# Mutational Analysis of a Minibinder Interface with ComF Operon Protein A

The target was ComF operon protein A, a DNA transporter ATPase from Clostridium, of which this sequence may represent one domain: MVYYAKLNLSKEKDEISKEIFKAYINGENNIDIVSVFYNSSDIFLKTIVTYANENKKILYITNEDERNTDILYYINKFSNLRQYVYSSTTNYRSEGGYLYICSHENALNLQEKFDLVIYNDIRSFPKFNKEQIKNILLKMRNIGGLAIAYCVENVLSEDNTIMFPIKNANIPIIEPRIITTRINLSLDIPLVVYEYLNWSIISNRKVIIFVPDAQKAMSVFAYLSNFKKKLSENIVLFIKSRSDDNIKVNFMNKDKGILVTNDFEENYLEFHSIDVIVYFADNVKFDYKQLFFLSSKVGRFENIQRGEAIFLANAQTVQMDKAKSMASKFNEKAWERGLLNI

The starting design was a 92-residue minibinder: GRFRFSLTISADGDDFDFDFDFDFDDDDDDDNSSWERFKALYRLQRFFFIIPFFKYLFKRHPDRLRASGGTLRIVFDPNGDFFSDFFDFFNR

In silico complex, binder last:
Amino acid sequence: MVYYAKLNLSKEKDEISKEIFKAYINGENNIDIVSVFYNSSDIFLKTIVTYANENKKILYITNEDERNTDILYYINKFSNLRQYVYSSTTNYRSEGGYLYICSHENALNLQEKFDLVIYNDIRSFPKFNKEQIKNILLKMRNIGGLAIAYCVENVLSEDNTIMFPIKNANIPIIEPRIITTRINLSLDIPLVVYEYLNWSIISNRKVIIFVPDAQKAMSVFAYLSNFKKKLSENIVLFIKSRSDDNIKVNFMNKDKGILVTNDFEENYLEFHSIDVIVYFADNVKFDYKQLFFLSSKVGRFENIQRGEAIFLANAQTVQMDKAKSMASKFNEKAWERGLLNI
Amino acid sequence: GRFRFSLTISADGDDFDFDFDFDFDDDDDDDNSSWERFKALYRLQRFFFIIPFFKYLFKRHPDRLRASGGTLRIVFDPNGDFFSDFFDFFNR
């Protein structure tokens, strides 16, 4: 028998956990949990344990780092469920296995169907659109099974929606700012943004500059490094799959600095008191979910003071407007429910 | 009602005085003003976060105030992005 310790959930999480379990009891097939990025996975623990005790198969789809998967933290700390498989490469069938965990990409390669399928799109850089997510969930669900989309928007059904519009604190999420310029951002930086970076260093603050690809990241780093000595001494470059991971660890531990990177994933590092600038935010690489994800890194680990999130671009785009609107709509929903303090 | 705010920057010897006004428009009550009031307060809170940067910026580039005759008033759109509005103004 799988046992679990009673979680001390906040009132909001407890209600959500009960609604998920009620959907199981009622034989419902589809749930959308529409959530801000980075909300926790503890809301699923009771239902996962219940399915395991009934010898039912569970698929949990996530791109969280294997070393730091939120649902596994809660399972290992608050239950004795240990019959789970984390697979990234092949279909695996284990006798008596209850819980399968795979990446968004690897879910497409699975050969079997599941009684409970959970797609977590809120704790890692989003890569699939809602049609792709819907198709994965419906492909992997057994007849009579339950599919749950844990996403920033409706995916399965607007008629069966649970709203989760706030993180652990009662403060609003950051609404990103859009700055457009006619300056060729591959070659130079607007004066006000340059001065903001200088100000950030003087003020002992950290800034992460997200750039859509490695070549652009290297170009931005190069011209920023040719400015003032104080600025250049505090800038570091991290190129995904090429740079030493210690660069990000060291940046995390400093009280000030500027990180230029094309790596959007930070599942296991905690970046406190940061500002975010998305450079070339009009680039076709970035859709509205990805922009919203990057801005959501601001204030992720804060209970009081917020930083800034800036989309820096040569042109205004529908994607940037939609990302900003999504953040505002979550704050409005949280306000309507009395979840925010000012 | 709607909240409006502006920043007035004035020369004071070799330094600058920063003054901001917070106006409430009582003439435009609406039934859903609770959300509008929250948005105004949220923006005001974020505005206070950035004020030290504005002070730093004008000390670094005092010609912007001199070009405006020694006193400069910036009125922020209550529904807009004050950082972007400031950026547009500063780069004119």

The site combined target strands bearing Arg177, Ile179 and Glu308, a helical face bearing Val192, Glu195, Tyr196 and Trp199, and a patch around Trp335. Binder helix 1 spanned these regions, while helix 3 lay against Arg177, Ile179 and Val192. Throughout, residues numbered up to 92 belong to the binder, and higher numbers to the target.

All structures and binding outcomes were computational predictions for the interface, not measurements. Each mutant was made from the best design so far, termed the parent.

## 1. F83Y+N91E

In helix 3, Phe83 rested against Arg177, Ile179, Tyr196 and Ile310, while Asn91 grazed Leu191 and Val192. Benchmarked against the parent, the mutant ranked about equally for predicted binding and was not kept. Tyr83 lost Tyr196 and Ile310, whereas Glu91 hydrogen-bonded to the backbone of Leu191 and Val192, possibly offsetting the reduced packing.

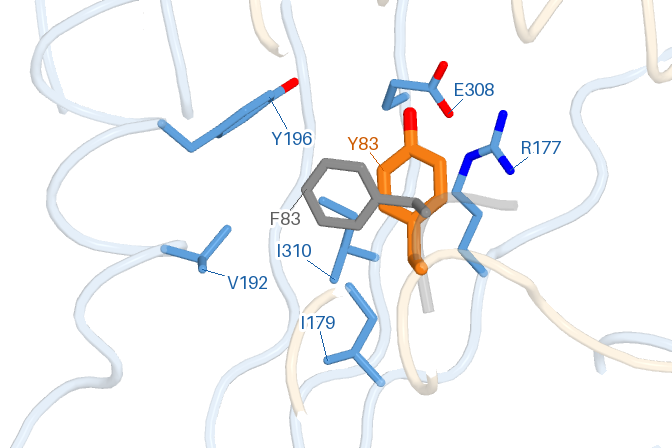
F83Y is shown near target Arg177, Ile179 and Tyr196, with the old side chain gray, the new one orange and target residues blue. In every panel, a dashed line is a polar contact in that particular model; the text follows the consensus of the predictions, so the two can differ.

## 2. R46H+F53Y

In helix 1, Arg46 touched Ile174, hydrogen-bonded to the Glu175 backbone and formed a salt bridge with Glu308. Phe53 contacted Val192, Glu195, Tyr196 and Trp199. The mutant was predicted to bind worse. His46 hydrogen-bonded to Arg177 and Glu308 but lacked the salt bridge and backbone bond, while Tyr53 traded some packing for a bond to the Val192 backbone. Either change could have been responsible.

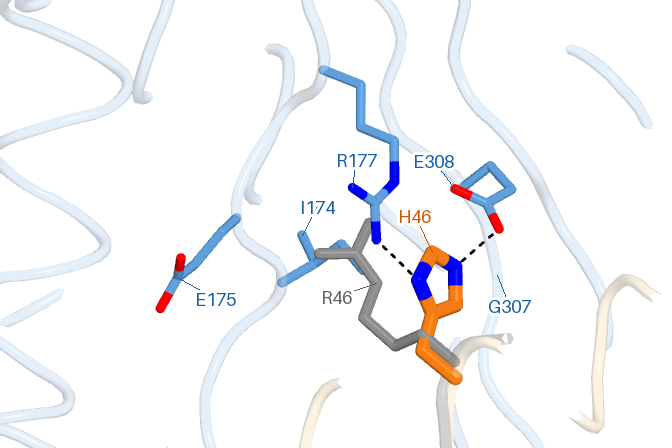
R46H is shown with target Glu175, Arg177 and Glu308.

## 3. Y56H+F87V

Tyr56 in helix 1 hydrogen-bonded to Glu195 and lay against Trp199 and Ile202; Phe87 in helix 3 covered Ile179, Pro190 and Val192. The computed outcome was essentially neutral, and the parent was retained. His56 preserved the hydrogen bond and Trp199 contact, while Val87 reached only Val192, suggesting that some bulk was dispensable at both positions.

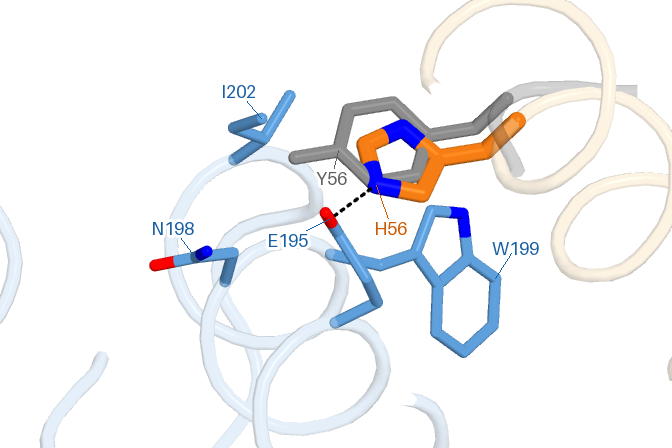
Y56H is shown with target Glu195, Trp199 and Ile202.

## 4. S34G+F82E

Ser34 in helix 1 hydrogen-bonded to Trp335, and Phe82 in helix 3 scarcely reached Arg177. The mutant ranked above the parent for predicted binding and replaced it. Gly34 gave up the hydrogen bond, but Glu82 formed a salt bridge with Arg177, joining binder Asp81. Exchanging an underused aromatic ring for a complementary charge probably helped, although the mutations were not tested separately.

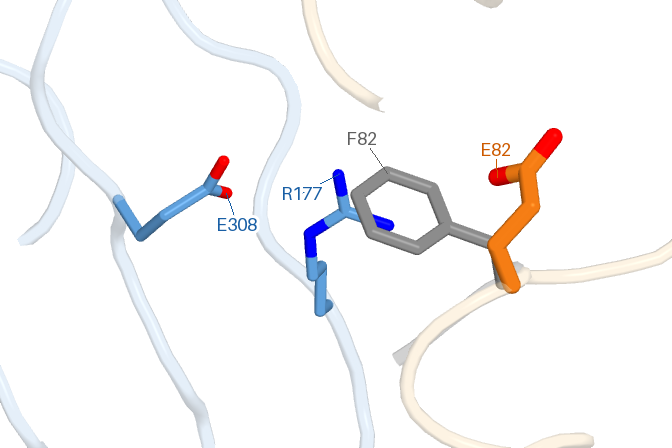
F82E is shown with target Arg177 and Glu308.

## 5. F53L+F87Y

Phe53 sat on the target's helical face, and Phe87 touched Ile179 and Val192. The modelled interface bound less well. Leu53 lost Val192 and Glu195, and neighbouring Tyr56 lost its hydrogen bond. Because Tyr87 kept its packing and added a bond to Thr181, the smaller side chain at position 53 seemed the likelier cause.

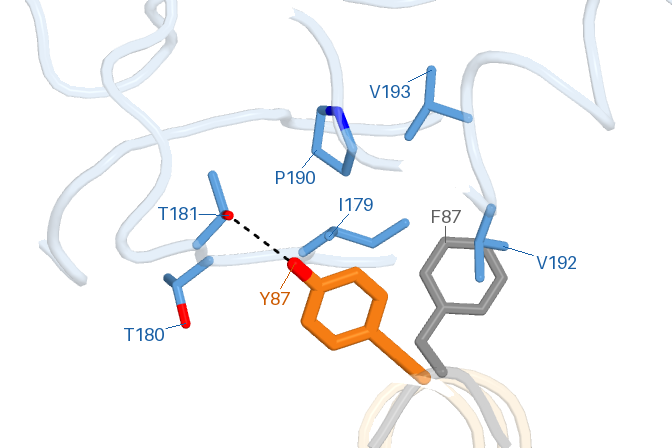
F87Y is shown with target Ile179, Thr181 and Val192.

## 6. G34V+R46H

Gly34 made only marginal contact with Trp335, while Arg46 linked Glu175 and Glu308. Relative to the parent, the predicted outcome was a loss. Val34 settled against Trp335, but His46 again lacked arginine's salt bridge and backbone bond. Histidine, shorter and mostly uncharged, appeared to be a poor substitute.

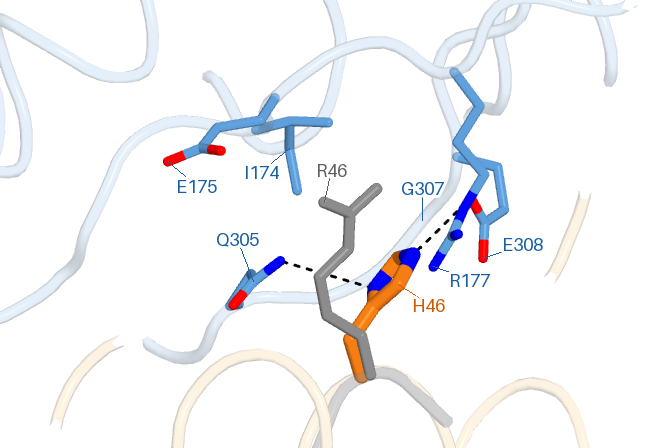
R46H is shown with target Ile174, Glu175, Arg177 and Glu308.

## 7. L41Y+Y56A

Leu41 in helix 1 touched Ile342, and Tyr56 engaged Glu195, Trp199 and Ile202. The mutant ranked below the parent for computed binding. Tyr41 maintained the Ile342 contact, whereas Ala56 merely brushed Trp199. Removing both the ring and its hydrogen bond plausibly explained the decline.

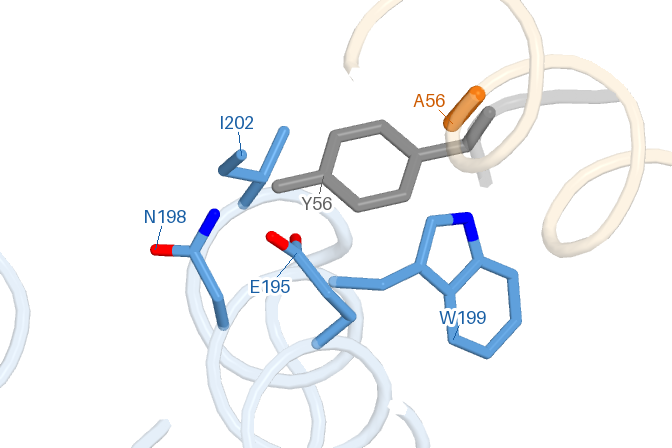
Y56A is shown with target Glu195, Trp199 and Ile202.

## 8. Y56F+F83Y

Tyr56 donated a hydrogen bond to Glu195, while Phe83 lay among Arg177, Ile179, Tyr196 and Ile310. The resulting interface was expected to bind worse. Phe56 retained its packing but could not form the bond. Tyr83 bonded to Glu308 and lost its hydrophobic partners, and the Glu82 salt bridge disappeared. A hydroxyl may therefore have suited position 56 better than the less polar surroundings of position 83.

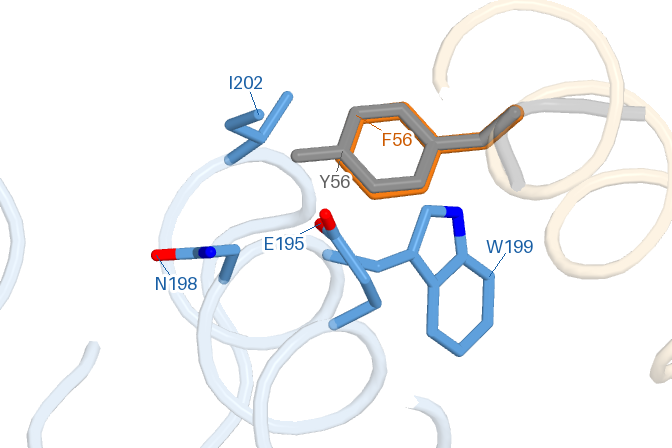
Y56F is shown with target Glu195, Asn198 and Trp199.

## 9. R46N+F83Y

Arg46 paired with Glu308, and Phe83 reached from Arg177 to Tyr196. The predicted result was a large loss. Asn46 made no persistent target contact, while Tyr83 again exchanged hydrophobic packing for a bond to Glu308. The severity probably reflected the disengagement of position 46, since the earlier F83Y mutants had fared better.

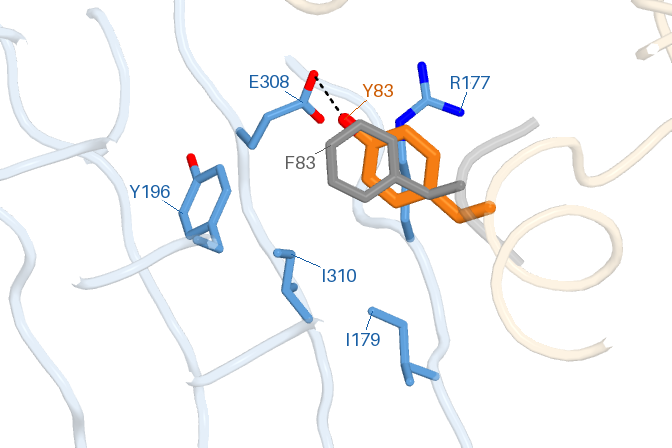
F83Y is shown with target Arg177, Tyr196 and Glu308.

## 10. P52K+Y56I

Pro52 in helix 1 lightly touched Trp199, which Tyr56 contacted alongside Glu195 and Ile202. Compared with the parent, the mutant ranked lower for predicted binding. Both new side chains met Trp199, but Ile56 lost Glu195 and Ile202. Added tryptophan contact apparently could not replace the tyrosine's interactions.

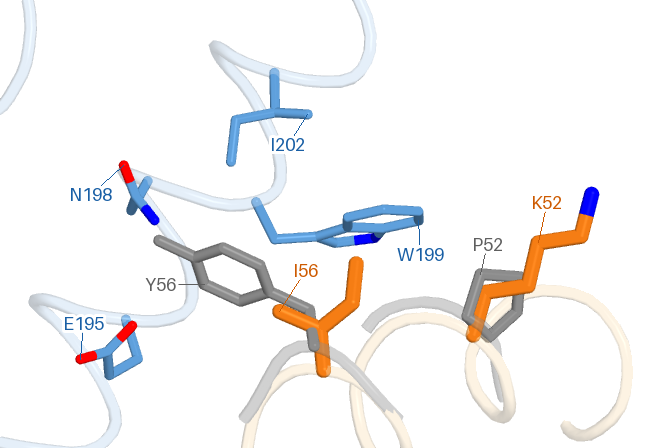
P52K+Y56I is shown with target Glu195, Trp199 and Ile202.

## 11. I50L+S84Q

Ile50 in helix 1 rested on Glu308, and Ser84 in helix 3 hardly touched Ile178. The mutant was predicted to bind better and became the parent. Leu50 kept the same partner, while Gln84 lay against Ile179 and hydrogen-bonded to the Thr180 backbone; Phe83 also gained Val192. Glutamine's longer reach to the strand offered a likely explanation, though Leu50 may have contributed.

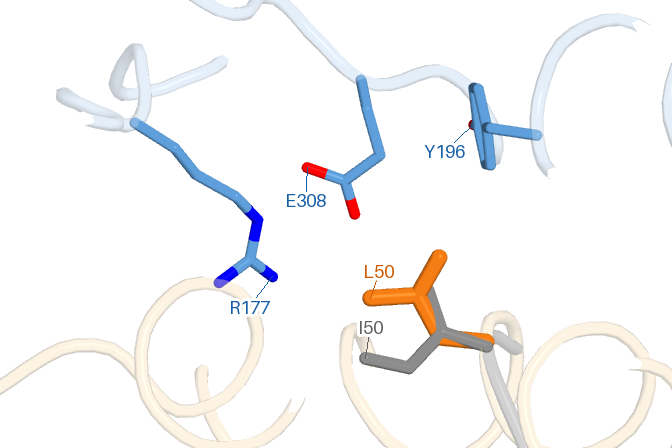
I50L is shown with target Arg177, Tyr196 and Glu308.

## 12. Y56F+F83Y

In this parent, Tyr56 still bonded to Glu195, and the hydrophobic contacts of Phe83 now included Val192. The computed outcome was again a loss. Phe56 lacked the hydrogen bond, Tyr83 engaged only Arg177, and Asp81 lost its salt bridge. The new background seemingly did not make this relocation of a hydroxyl acceptable.

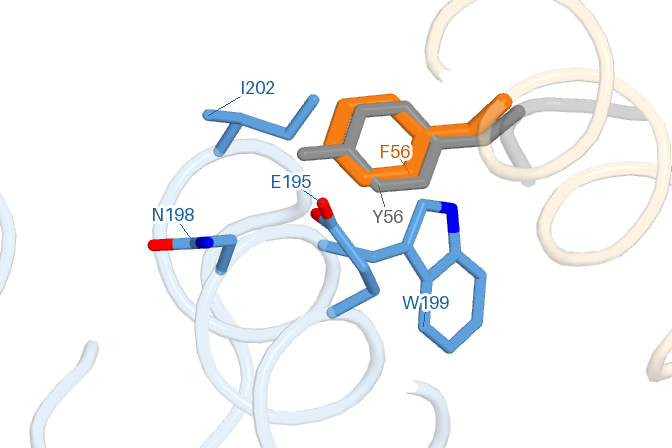
Y56F is shown with target Glu195, Trp199 and Ile202.

## 13. R46Y+D81Y

Arg46 and the loop residue Asp81 formed salt bridges with Glu308 and Arg177, respectively. The modelled interface bound far worse. Tyr46 retained only Ile174, Tyr81 had no stable partner, and Phe83 lost much of its packing. Neutral rings presumably could not satisfy this charged region of the target.

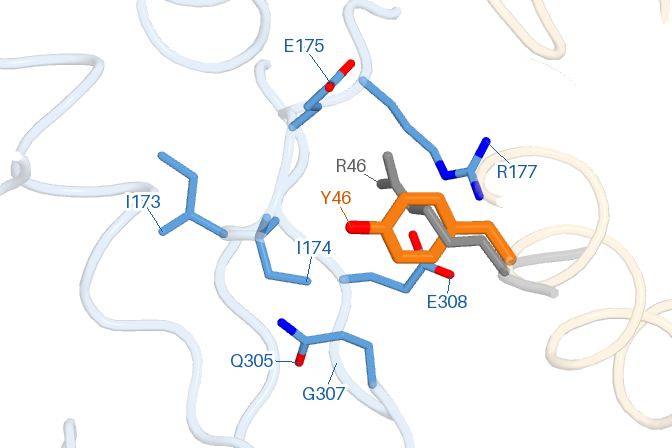
R46Y is shown with target Ile174, Glu175 and Glu308.

## 14. R46E+L50N

Arg46 and Leu50 both contacted Glu308, through charge pairing and packing, respectively. The predicted outcome was a large loss against the parent. The binder could not be placed reliably, so its new contacts were unknown. Repulsion between Glu46 and Glu308 was chemically plausible but remained conjecture.

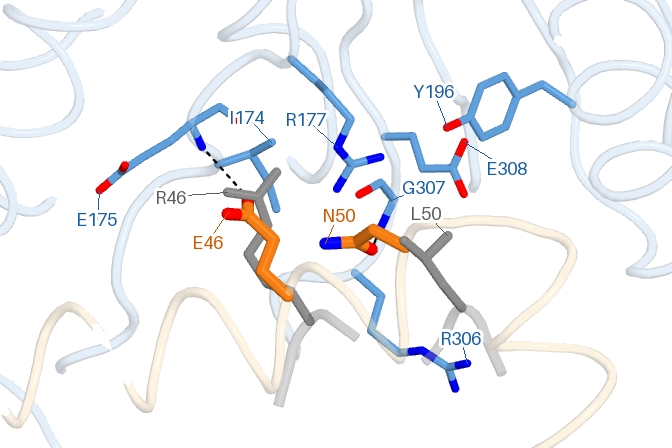
R46E+L50N is shown with target Glu175, Arg177 and Glu308.

## 15. L50F+Q84L

Leu50 touched Glu308, while Gln84 contacted Ile179 and the Thr180 backbone. The mutant ranked lower than the parent for predicted binding. Phe50 added contact with Tyr196, and Leu84 kept Ile179 but lost the backbone hydrogen bond. This supported, without isolating, a role for the glutamine amide.

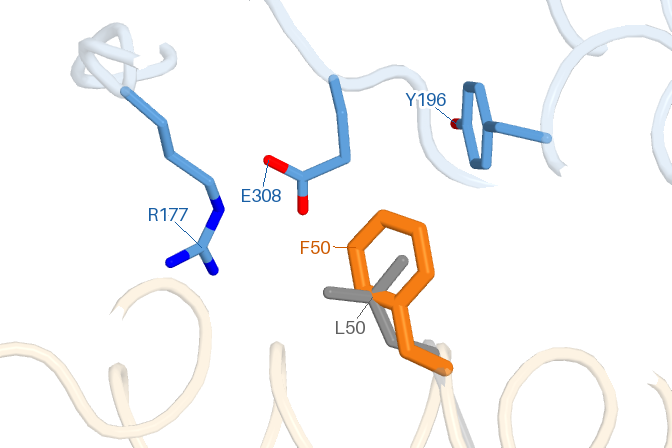
L50F is shown with target Tyr196 and Glu308.

## 16. F87V+N91E

Phe87 covered Ile179, Thr181, Pro190 and Val192, whereas Asn91 only skimmed Leu191. The mutant was predicted to bind better and was kept. Val87 retained only Val192, but Glu91 hydrogen-bonded to Thr181 and Arg182, including the latter's backbone. Each mutation had appeared earlier in a neutral mutant; together, the smaller valine may have opened room for glutamate to reach Thr181.

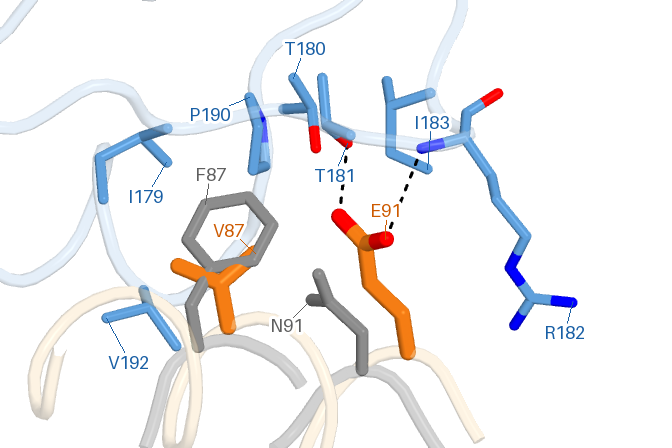
F87V+N91E is shown with target Thr181, Arg182 and Val192.

## The resulting design and the target's preferences

The best design, mutant 16, carried S34G+I50L+F82E+Q84 in place of Ser84, together with F87V+N91E. It ranked far above the starting design for predicted binding, and its interface was modelled with confidence.

Its sequence was: GRFRFSLTISADGDDFDFDFDFDFDDDDDDDNSGWERFKALYRLQRFFFLIPFFKYLFKRHPDRLRASGGTLRIVFDPNGDEFQDFVDFFER

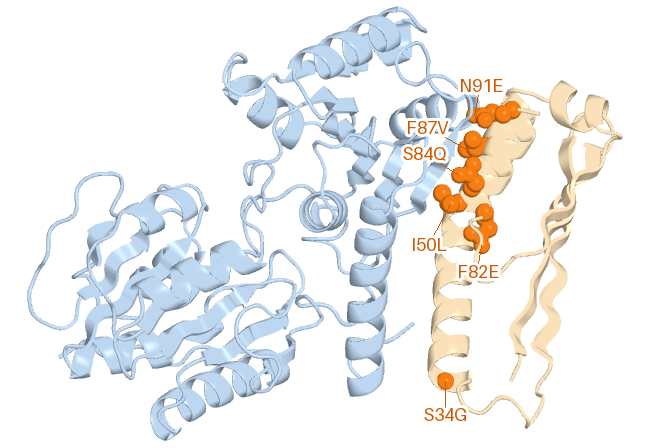
The final complex is shown with the target pale blue, the binder pale orange and the mutated side chains as orange spheres.

On helix 1, the predictions favored arginine at position 46, long and positive enough to link Glu308 with the Glu175 backbone. They also favored phenylalanine at 53 and a hydrogen-bonding ring at 56, where histidine was tolerated in place of tyrosine. Binder Trp35 and Phe38 covered the Trp335 patch, and Arg60 and His61 engaged Glu195, but these positions were never varied.

Around helix 3, the predictions favored acidic residues at 81 and 82 facing Arg177, phenylalanine at 83, glutamine at 84 reaching the strand backbone, and valine at 87 paired with glutamate at 91. They argued against replacing Arg46, shrinking Phe53, removing the hydrogen-bond donor at 56 or adding a hydroxyl at 83. Because mutations were always made in pairs, these positional preferences remained inferences.